The target is a GIY-YIG domain-containing protein from Bacteroidota, belonging to a family best known from DNA-cutting enzymes. The binder is a nanobody, a single antibody domain that reaches its target mainly through three loops: CDR1, CDR2 and CDR3. Structures and changes in binding alike are predicted here, never measured. Residues are numbered sequentially along each chain.

Target sequence: MEYVVYILYSRRFDKTYVGCTSSIISRFHSHNTYATKGWTVRYRPWEVIHIAFFDTKPEALSKEKWFKTGAGRRHKDTLVQAFLKSN

Starting nanobody: QVQLQESGGGLVQAGGSLRLSCAVSGSDFGKFVLGWYRQAPGKQREFVASIFRGSIIEYRDSVKGRFTISRDNAKNTVYLQMNSLKPEDTAVYYCNAFRFFIDGGLSLQMYWGQGTQVTVSS

In the starting model, the nanobody lies against a largely greasy face of the target. From CDR2, Phe52 packs on the target's Val48 and Ile51, while Ser50 and Glu58 rest against its Phe53. Arg53 packs on Phe83 and hydrogen-bonds through its side chain to the backbone of Val48. From CDR3, Phe98 reaches Ile24 and Phe53, Phe100 covers Tyr6, Thr21 and Val48, and Ile102 sits on Leu8 and Trp46. Val33 in CDR1 adds a contact with Ile51. This design is the first current lead.

### Round 1: positions 50 and 58

Gain, loss or neutral: how does the Ser50Thr + Glu58Leu variant bind, by prediction, next to the current lead? Loss. The starting design stays in front.

Both residues belong to CDR2, and both pack on the target's Phe53 in the lead. The variant has no dependable modelled placement, so its new contacts can't be read. Thr is bulkier than Ser, which may crowd a tight spot, but the mutations came together and neither can be blamed alone.

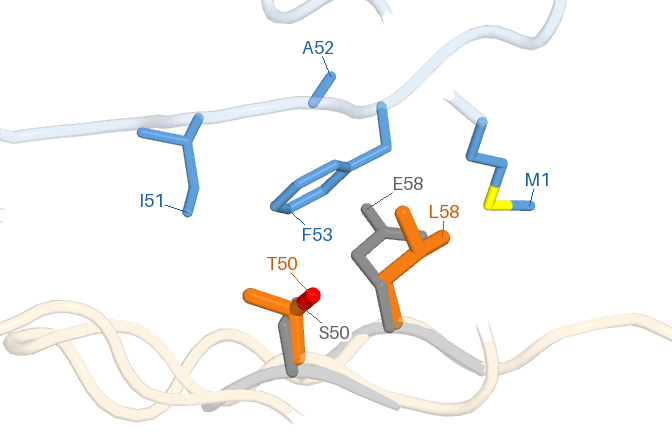
Close-up of Ser50Thr and Glu58Leu laid onto the earlier design's pose, with the old side chains gray, the new ones orange and the target's Met1, Ile51, Ala52 and Phe53 blue. Only one of the repeated predictions is pictured each time, with dashes for its possible hydrogen bonds; a bond that most other predictions lack is treated as absent in the text.

### Round 2: positions 56 and 110

Is the Ile56His + Met110Leu variant predicted to bind worse than the current lead? No, the two are comparable, and the lead is kept.

Ile56, in CDR2, packs on the target's His50; His56 only grazes Ile49 and His50. Met110, late in CDR3, packs on Ile24 and Phe28; Leu110 keeps Ile24 but loses Phe28. Leu is still a greasy side chain, which may be why that end of the loop tolerates the swap. The pair shows no predicted net effect, though small opposing effects could be hidden inside it.

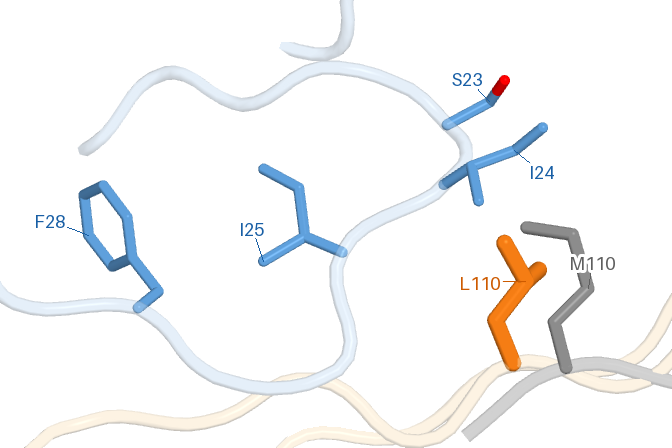
Close-up of Met110Leu with the target's Ser23, Ile24, Ile25 and Phe28.

### Round 3: position 33

Does Val33Ala reduce the binder's predicted affinity for the target? No, it leaves it about as it was. The starting design remains the current lead.

Val33 is the CDR1 residue that packs on the target's Ile51. Ala is smaller but still nonpolar, so the site may simply lose a little bulk without gaining anything unfavorable. That is as far as the explanation goes, because the model gives no trustworthy position for the variant and Ala33's contacts remain unknown.

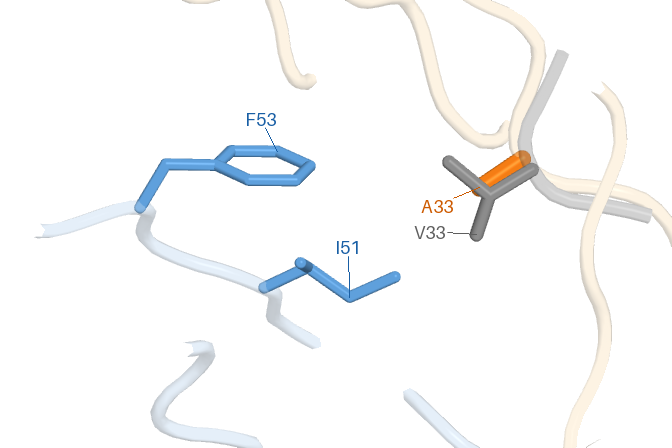
Close-up of Val33Ala with the target's Ile51 and Phe53.

### Round 4: positions 33 and 102

Gain, loss or neutral: what is the predicted effect of Val33His + Ile102Leu on binding? Loss. The mutations are not carried forward.

Position 33 faces Ile51, as before. Ile102, in the middle of CDR3, packs on the target's Leu8 and Trp46. Once more the variant's pose is too uncertain to show what replaces these contacts. His is larger and more polar than Val, a plausible mismatch beside Ile51. Leu102 could also contribute, and this round can't separate the two.

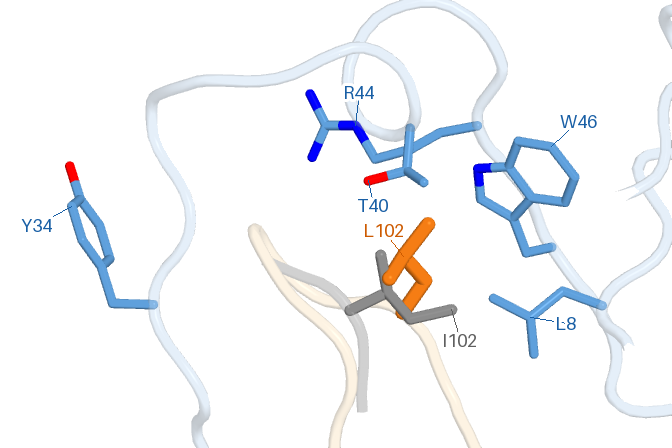
Close-up of Ile102Leu with the target's Leu8, Tyr34, Thr40, Arg44 and Trp46.

### Round 5: positions 50 and 98

Is the Ser50Asp + Phe98Tyr variant worse at binding, by prediction, than the current lead? Yes, worse, so the starting design still leads.

Ser50 in CDR2 and Phe98 at the start of CDR3 both pack on the target's Phe53, and Phe98 also reaches Ile24. Asp puts a negative charge next to an aromatic, greasy residue, which is one likely cost. Tyr98 keeps the ring but adds a hydroxyl, and its share of the loss is unknown. No reliable pose is available to settle the matter.

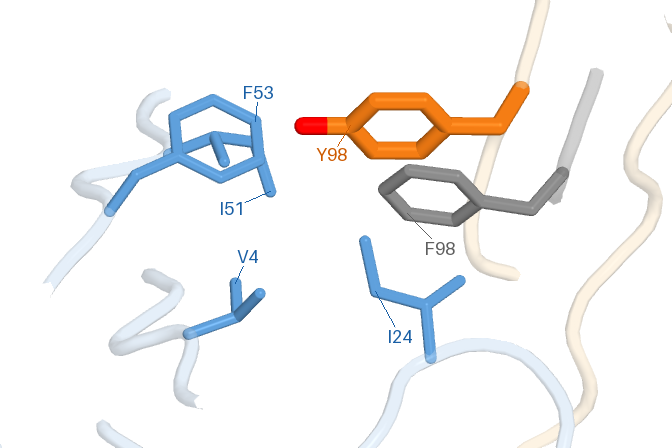
Close-up of Phe98Tyr with the target's Val4, Ile24, Ile51 and Phe53.

### Round 6: position 103

Does Asp103Glu reduce the predicted affinity? No, it leaves it essentially unchanged, and the lead stands.

Asp103 lies in CDR3 but makes no lasting contact with the target, and neither does Glu103. The mutation keeps the negative charge and only lengthens the side chain, so a small effect is unsurprising at a position that isn't engaged. Elsewhere in the model, the side chain of the binder's Trp112 gains a hydrogen bond to the backbone of the target's Arg27, without a predicted improvement overall.

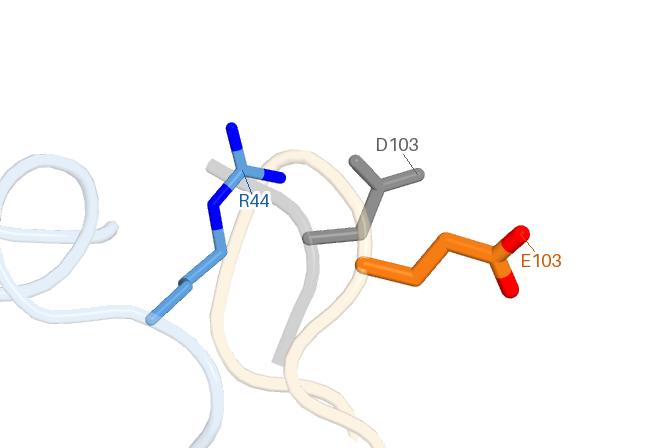
Close-up of Asp103Glu with the target's Arg44.

### Round 7: position 108

Gain, loss or neutral: how is the Leu108Ala variant expected to bind? Neutral. The starting design is kept.

Leu108, in the later part of CDR3, makes only slight contact with the target's Ile24 and Ser30. Ala108 packs on Ile24 and forms a backbone-to-backbone hydrogen bond with Asn32. Other binder residues gain contacts too: Arg45 on Phe28, Met110 on Ile25, and Trp112 through a side-chain hydrogen bond to the backbone of Arg27. These additions look favorable, yet predicted binding doesn't move, and the contacts don't explain why.

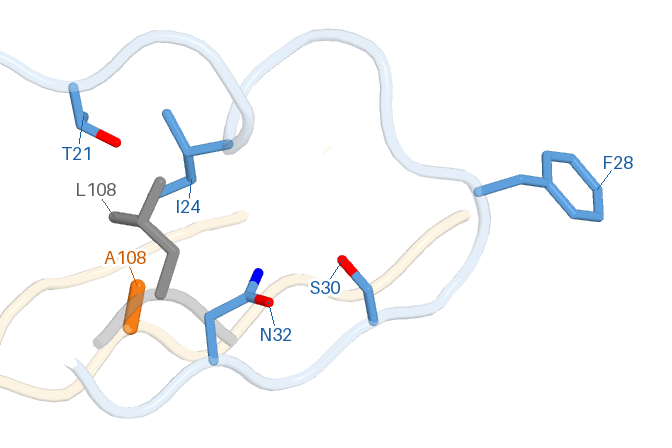
Close-up of Leu108Ala with the target's Thr21, Ile24, Phe28, Ser30 and Asn32.

### Round 8: positions 33 and 58

Is the Val33Ala + Glu58Gln variant predicted to be a worse binder than the current lead? No, it's better, and it becomes the new current lead.

Ala33 now shows only a light touch on the target's Ile51. At position 58 in CDR2, Gln keeps the packing on Phe53 and adds a side-chain hydrogen bond to that residue's backbone. Gln is polar like Glu but uncharged, which may suit this spot better. Val33Ala alone was neutral on the same starting design, so Gln58 is the likelier source of the gain, although it was not tried by itself.

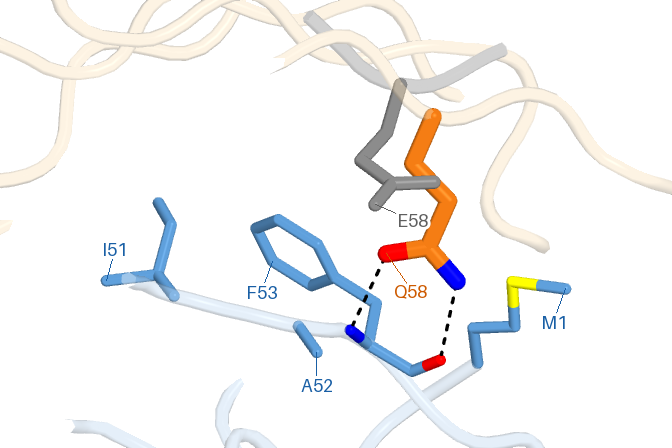
Close-up of Glu58Gln with the target's Met1, Ile51, Ala52 and Phe53.

### Round 9: position 107

Does Ser107Thr, added to the new lead, reduce predicted affinity? No, it leaves it about the same. The lead from Round 8 continues unchanged.

Ser107 is a CDR3 residue that just brushes the target's Asn32 and Thr33. Thr107 packs on His31 and hydrogen-bonds to Thr33, while the binder's Trp112 gains packing on Ile25. Thr keeps the hydroxyl of Ser and adds a methyl group, a modest change in chemistry. Why the extra contacts bring no predicted benefit isn't clear from the model.

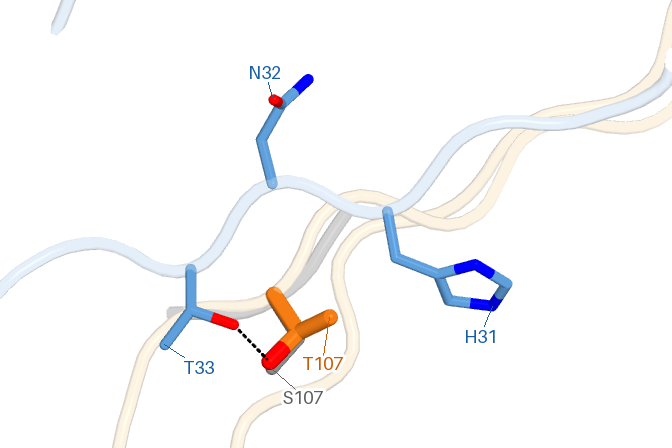
Close-up of Ser107Thr with the target's His31, Asn32 and Thr33.

### Round 10: position 108

Gain, loss or neutral: what does Leu108Ser do to predicted binding? Gain, and a large one. Ser108 is carried forward in the new current lead.

In the previous lead, Leu108 already shares a backbone-to-backbone hydrogen bond with the target's Asn32. Ser108 keeps it and adds a hydrogen bond to Tyr34. Leu's side chain cannot form such a bond, so the new polar contact is a reasonable explanation. Ala108, small but without a hydroxyl, was neutral on the starting design, which fits that reading. Around it, Ala33 gains packing on Phe53, Tyr37 on Glu2, and the backbone of Phe47 hydrogen-bonds to Asp55.

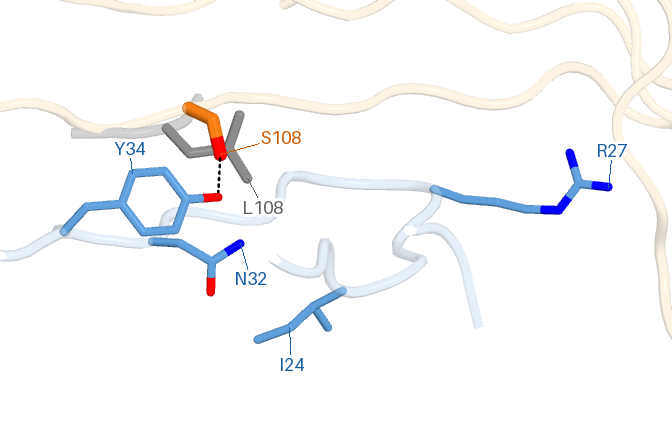
Close-up of Leu108Ser with the target's Ile24, Arg27, Asn32 and Tyr34.

### Round 11: position 107 again

With Ser108 in place, is the Ser107Thr variant worse, by prediction, than the current lead? No, they're comparable, and Ser107 is retained.

Ser107 now lightly touches the target's His31, Asn32, Thr33 and Tyr34. Thr107 instead packs on Phe28. As before, Ser and Thr are close in size and both polar, which may be why exchanging them matters so little. The contacts differ from those in Round 9, but the predicted result is the same in both settings.

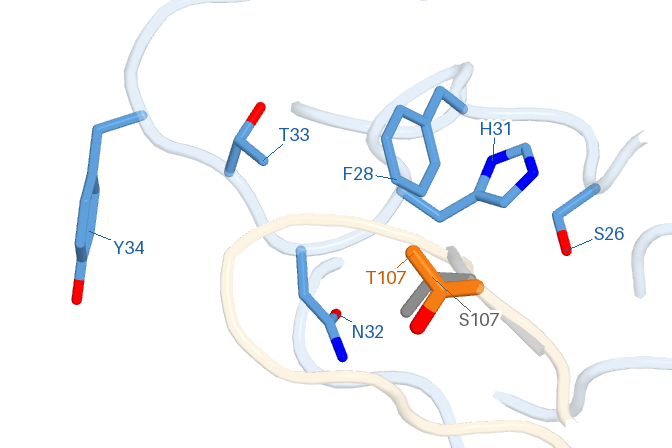
Close-up of Ser107Thr with the target's Ser26, Phe28, His31, Asn32, Thr33 and Tyr34.

### Round 12: position 100

Does Phe100Leu reduce the binder's predicted affinity? No, it leaves it roughly as it is. The lead keeps its Phe.

Phe100 sits in the middle of CDR3 and packs on the target's Val4, Tyr6, Val48 and Ile51. Leu100 holds on to Tyr6 and Val48 but loses the other two. Leu is smaller and not aromatic, yet still greasy, which may be enough for this nonpolar patch.

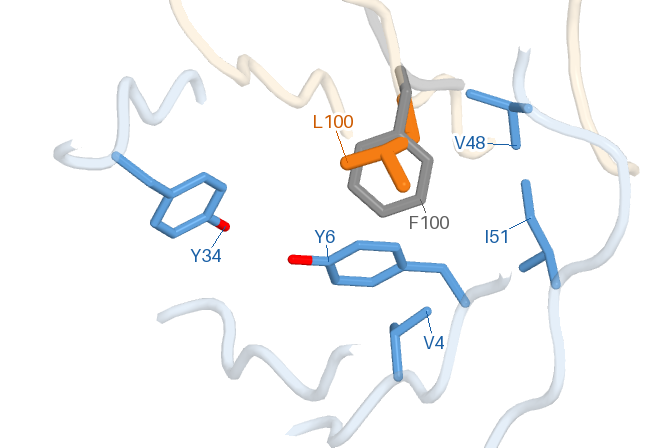
Close-up of Phe100Leu with the target's Val4, Tyr6, Tyr34, Val48 and Ile51.

### Round 13: positions 109 and 110

Gain, loss or neutral: how is the Gln109Val + Met110Arg variant predicted to bind? Gain. Both mutations enter the new current lead.

Both positions are near the end of CDR3. Gln109 barely meets the target's Ser30 and His31, whereas Val109 packs on His31. Met110 packs on Glu2 and Ser23. Arg110 forms a salt bridge with Glu2, hydrogen-bonds to Ser23, packs on Ile25 and shares a backbone-to-backbone hydrogen bond with Ser30. Pairing a positive side chain with the negative Glu2 probably helps, though the two mutations were not tested apart. Tyr37 also gains a hydrogen bond to Glu2, Arg45 packs on Ile25 and Ile102 on Leu8, while Trp112 gives up its packing on Glu2.

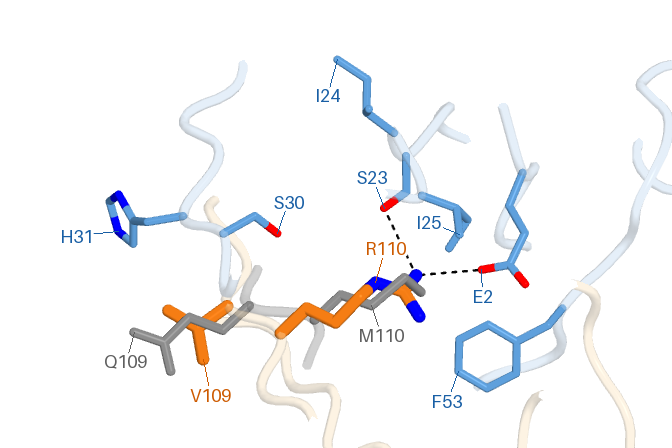
Close-up of Gln109Val and Met110Arg with the target's Glu2, Ser23, Ile24, Ile25, Ser30, His31 and Phe53.

### Round 14: positions 100 and 102

Is the Phe100Trp + Ile102Leu variant predicted to bind worse than the current lead? Yes, far worse. The Round 13 design stays in front.

The mutated residues themselves keep most of their contacts. Trp100 still packs on the target's Tyr6, Thr21, Val48 and Ile51, losing only Val4, and Leu102 keeps Leu8 and Trp46 while adding Glu47 and Val48. The losses lie nearby: Phe52 comes off Ile49 and His50, and Phe98 comes off Ile51. Trp is larger than Phe and may push its neighbors aside, but Leu102 could share the responsibility.

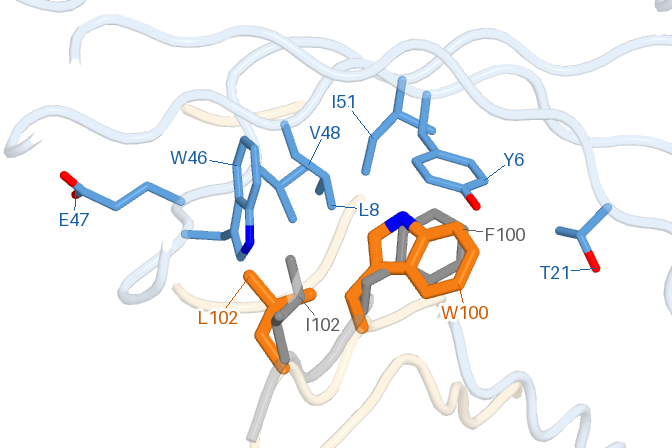
Close-up of Phe100Trp and Ile102Leu with the target's Tyr6, Leu8, Thr21, Trp46, Glu47, Val48 and Ile51.

### Round 15: positions 31 and 108

Does Lys31Gln + Ser108Val reduce predicted affinity? Yes, it reduces it, and the lead is unchanged.

Lys31, in CDR1, barely reaches the target's Glu47, and Gln31 has no stable contact. Ser108 loses more on becoming Val: the hydrogen bonds to Asn32 and Tyr34 both vanish, leaving a faint touch on His31. Trp112 also loses its hydrogen bonds to Phe28 and His29 and its packing on His29. Val's side chain cannot hydrogen-bond, a likely part of the cost, though Lys31Gln may add to it.

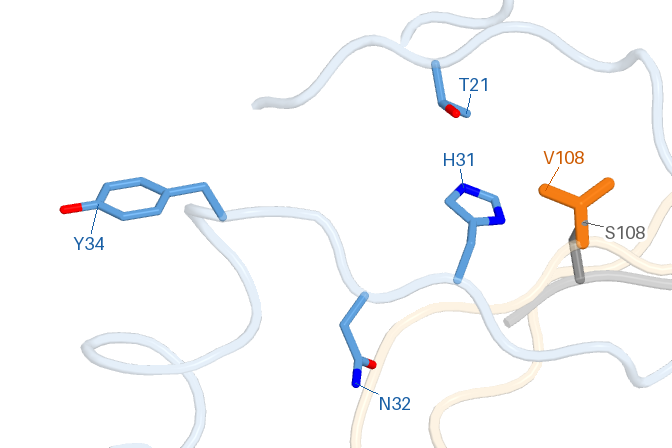
Close-up of Ser108Val with the target's Thr21, His31, Asn32 and Tyr34.

### Round 16: positions 107 and 110

Gain, loss or neutral: where does the Ser107His + Arg110Tyr variant fall in predicted binding? Loss. Ser107 and Arg110 remain in the lead.

His107 makes no steady contact, where Ser107 had only light ones. Tyr110 still packs on the target's Glu2 and Ser23, but the salt bridge, both hydrogen bonds and the packing on Ile25 are gone. Tyr37's hydrogen bond to Glu2 disappears too, as do Arg45's packing on Ile25 and Ile102's on Leu8; Trp112 regains Glu2. An uncharged Tyr cannot replace Arg's salt bridge, which probably matters, but His107 was changed at the same time.

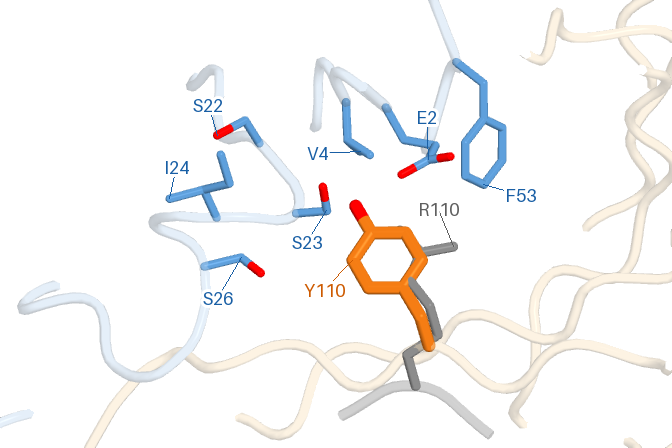
Close-up of Arg110Tyr with the target's Glu2, Val4, Ser22, Ser23, Ile24, Ser26 and Phe53.

### Round 17: positions 104 and 108

Is the Gly104Pro + Ser108Arg variant worse at binding, by prediction, than the current lead? Yes, far worse, and neither mutation is kept.

Gly104, in CDR3, grazes the target's Thr36 and Arg44; Pro104 grazes His29 and Tyr34 instead. Arg108 loses both of Ser108's hydrogen bonds and only skims Ile25. The whole binder shifts in the model: Arg110 packs on Phe53, Arg45 leaves Ile25, and Phe100 leaves Val4 and Thr21. A long, charged Arg may not fit where a small Ser did, but Pro104 could equally have disturbed the loop.

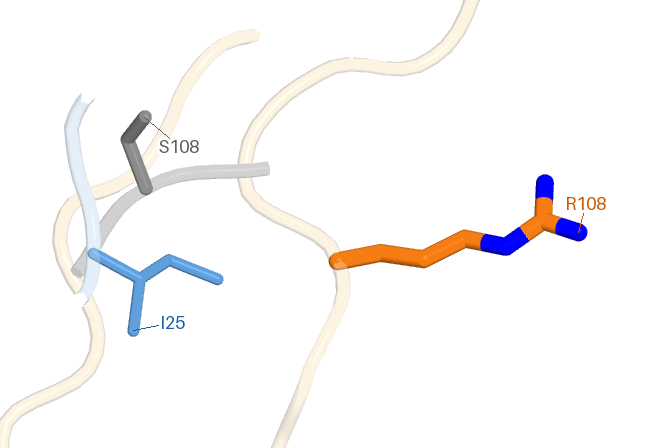
Close-up of Ser108Arg with the old binder laid onto the new pose, showing the target's Ile25.

### Where the design ends up

The Round 13 design is the overall best, with predicted binding far better than the starting design's. It carries Val33Ala, Glu58Gln, Leu108Ser, Gln109Val and Met110Arg.

Final nanobody: QVQLQESGGGLVQAGGSLRLSCAVSGSDFGKFALGWYRQAPGKQREFVASIFRGSIIQYRDSVKGRFTISRDNAKNTVYLQMNSLKPEDTAVYYCNAFRFFIDGGLSSVRYWGQGTQVTVSS

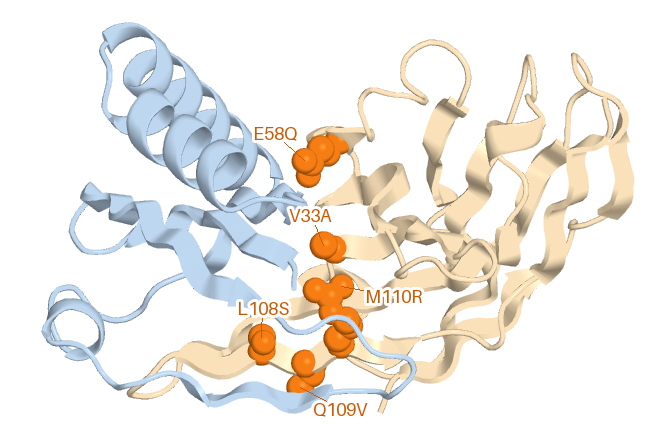
The whole final complex, with the target pale blue, the binder pale orange and the side chains that differ from the start shown as orange spheres.

### What this target wants from a binder

The predictions favor a greasy center with well-placed polar contacts around it. Phe52, Phe98, Phe100 and Ile102 cover the target's nonpolar strand residues, from Val4 and Leu8 to Val48, Ile51 and Phe53. At 100, Leu is tolerated, while Trp appeared in a heavily losing pair. Ile102Leu was in two losing pairs, so keeping Ile is the cautious choice, as is keeping Phe98.

Near Phe53, the favored pattern is a small Ser at 50 and an uncharged, hydrogen-bonding Gln at 58. Both Thr and Asp at 50 came in losing pairs. Position 33 accepts a small nonpolar Ala; His there is suspect.

Position 108 gives the clearest lesson: a small side chain that can hydrogen-bond, Ser, is strongly favored over Leu. Val and Arg there both accompanied losses. At 110, a positive Arg suits the target's negative Glu2, and replacing it with Tyr coincided with a loss. Position 107 tolerates Ser or Thr, and 103 accepts Asp or Glu, so neither looks like a promising place to seek gains. Arg53, Arg60 and Trp112 were never mutated, but their modelled polar contacts with Val48, Asp55 and the Ser26-to-His29 loop are reasons to preserve them.

Above all, a longer list of contacts did not always mean better predicted binding. The predictions favor side chains that match their surroundings in size and charge without displacing their neighbors.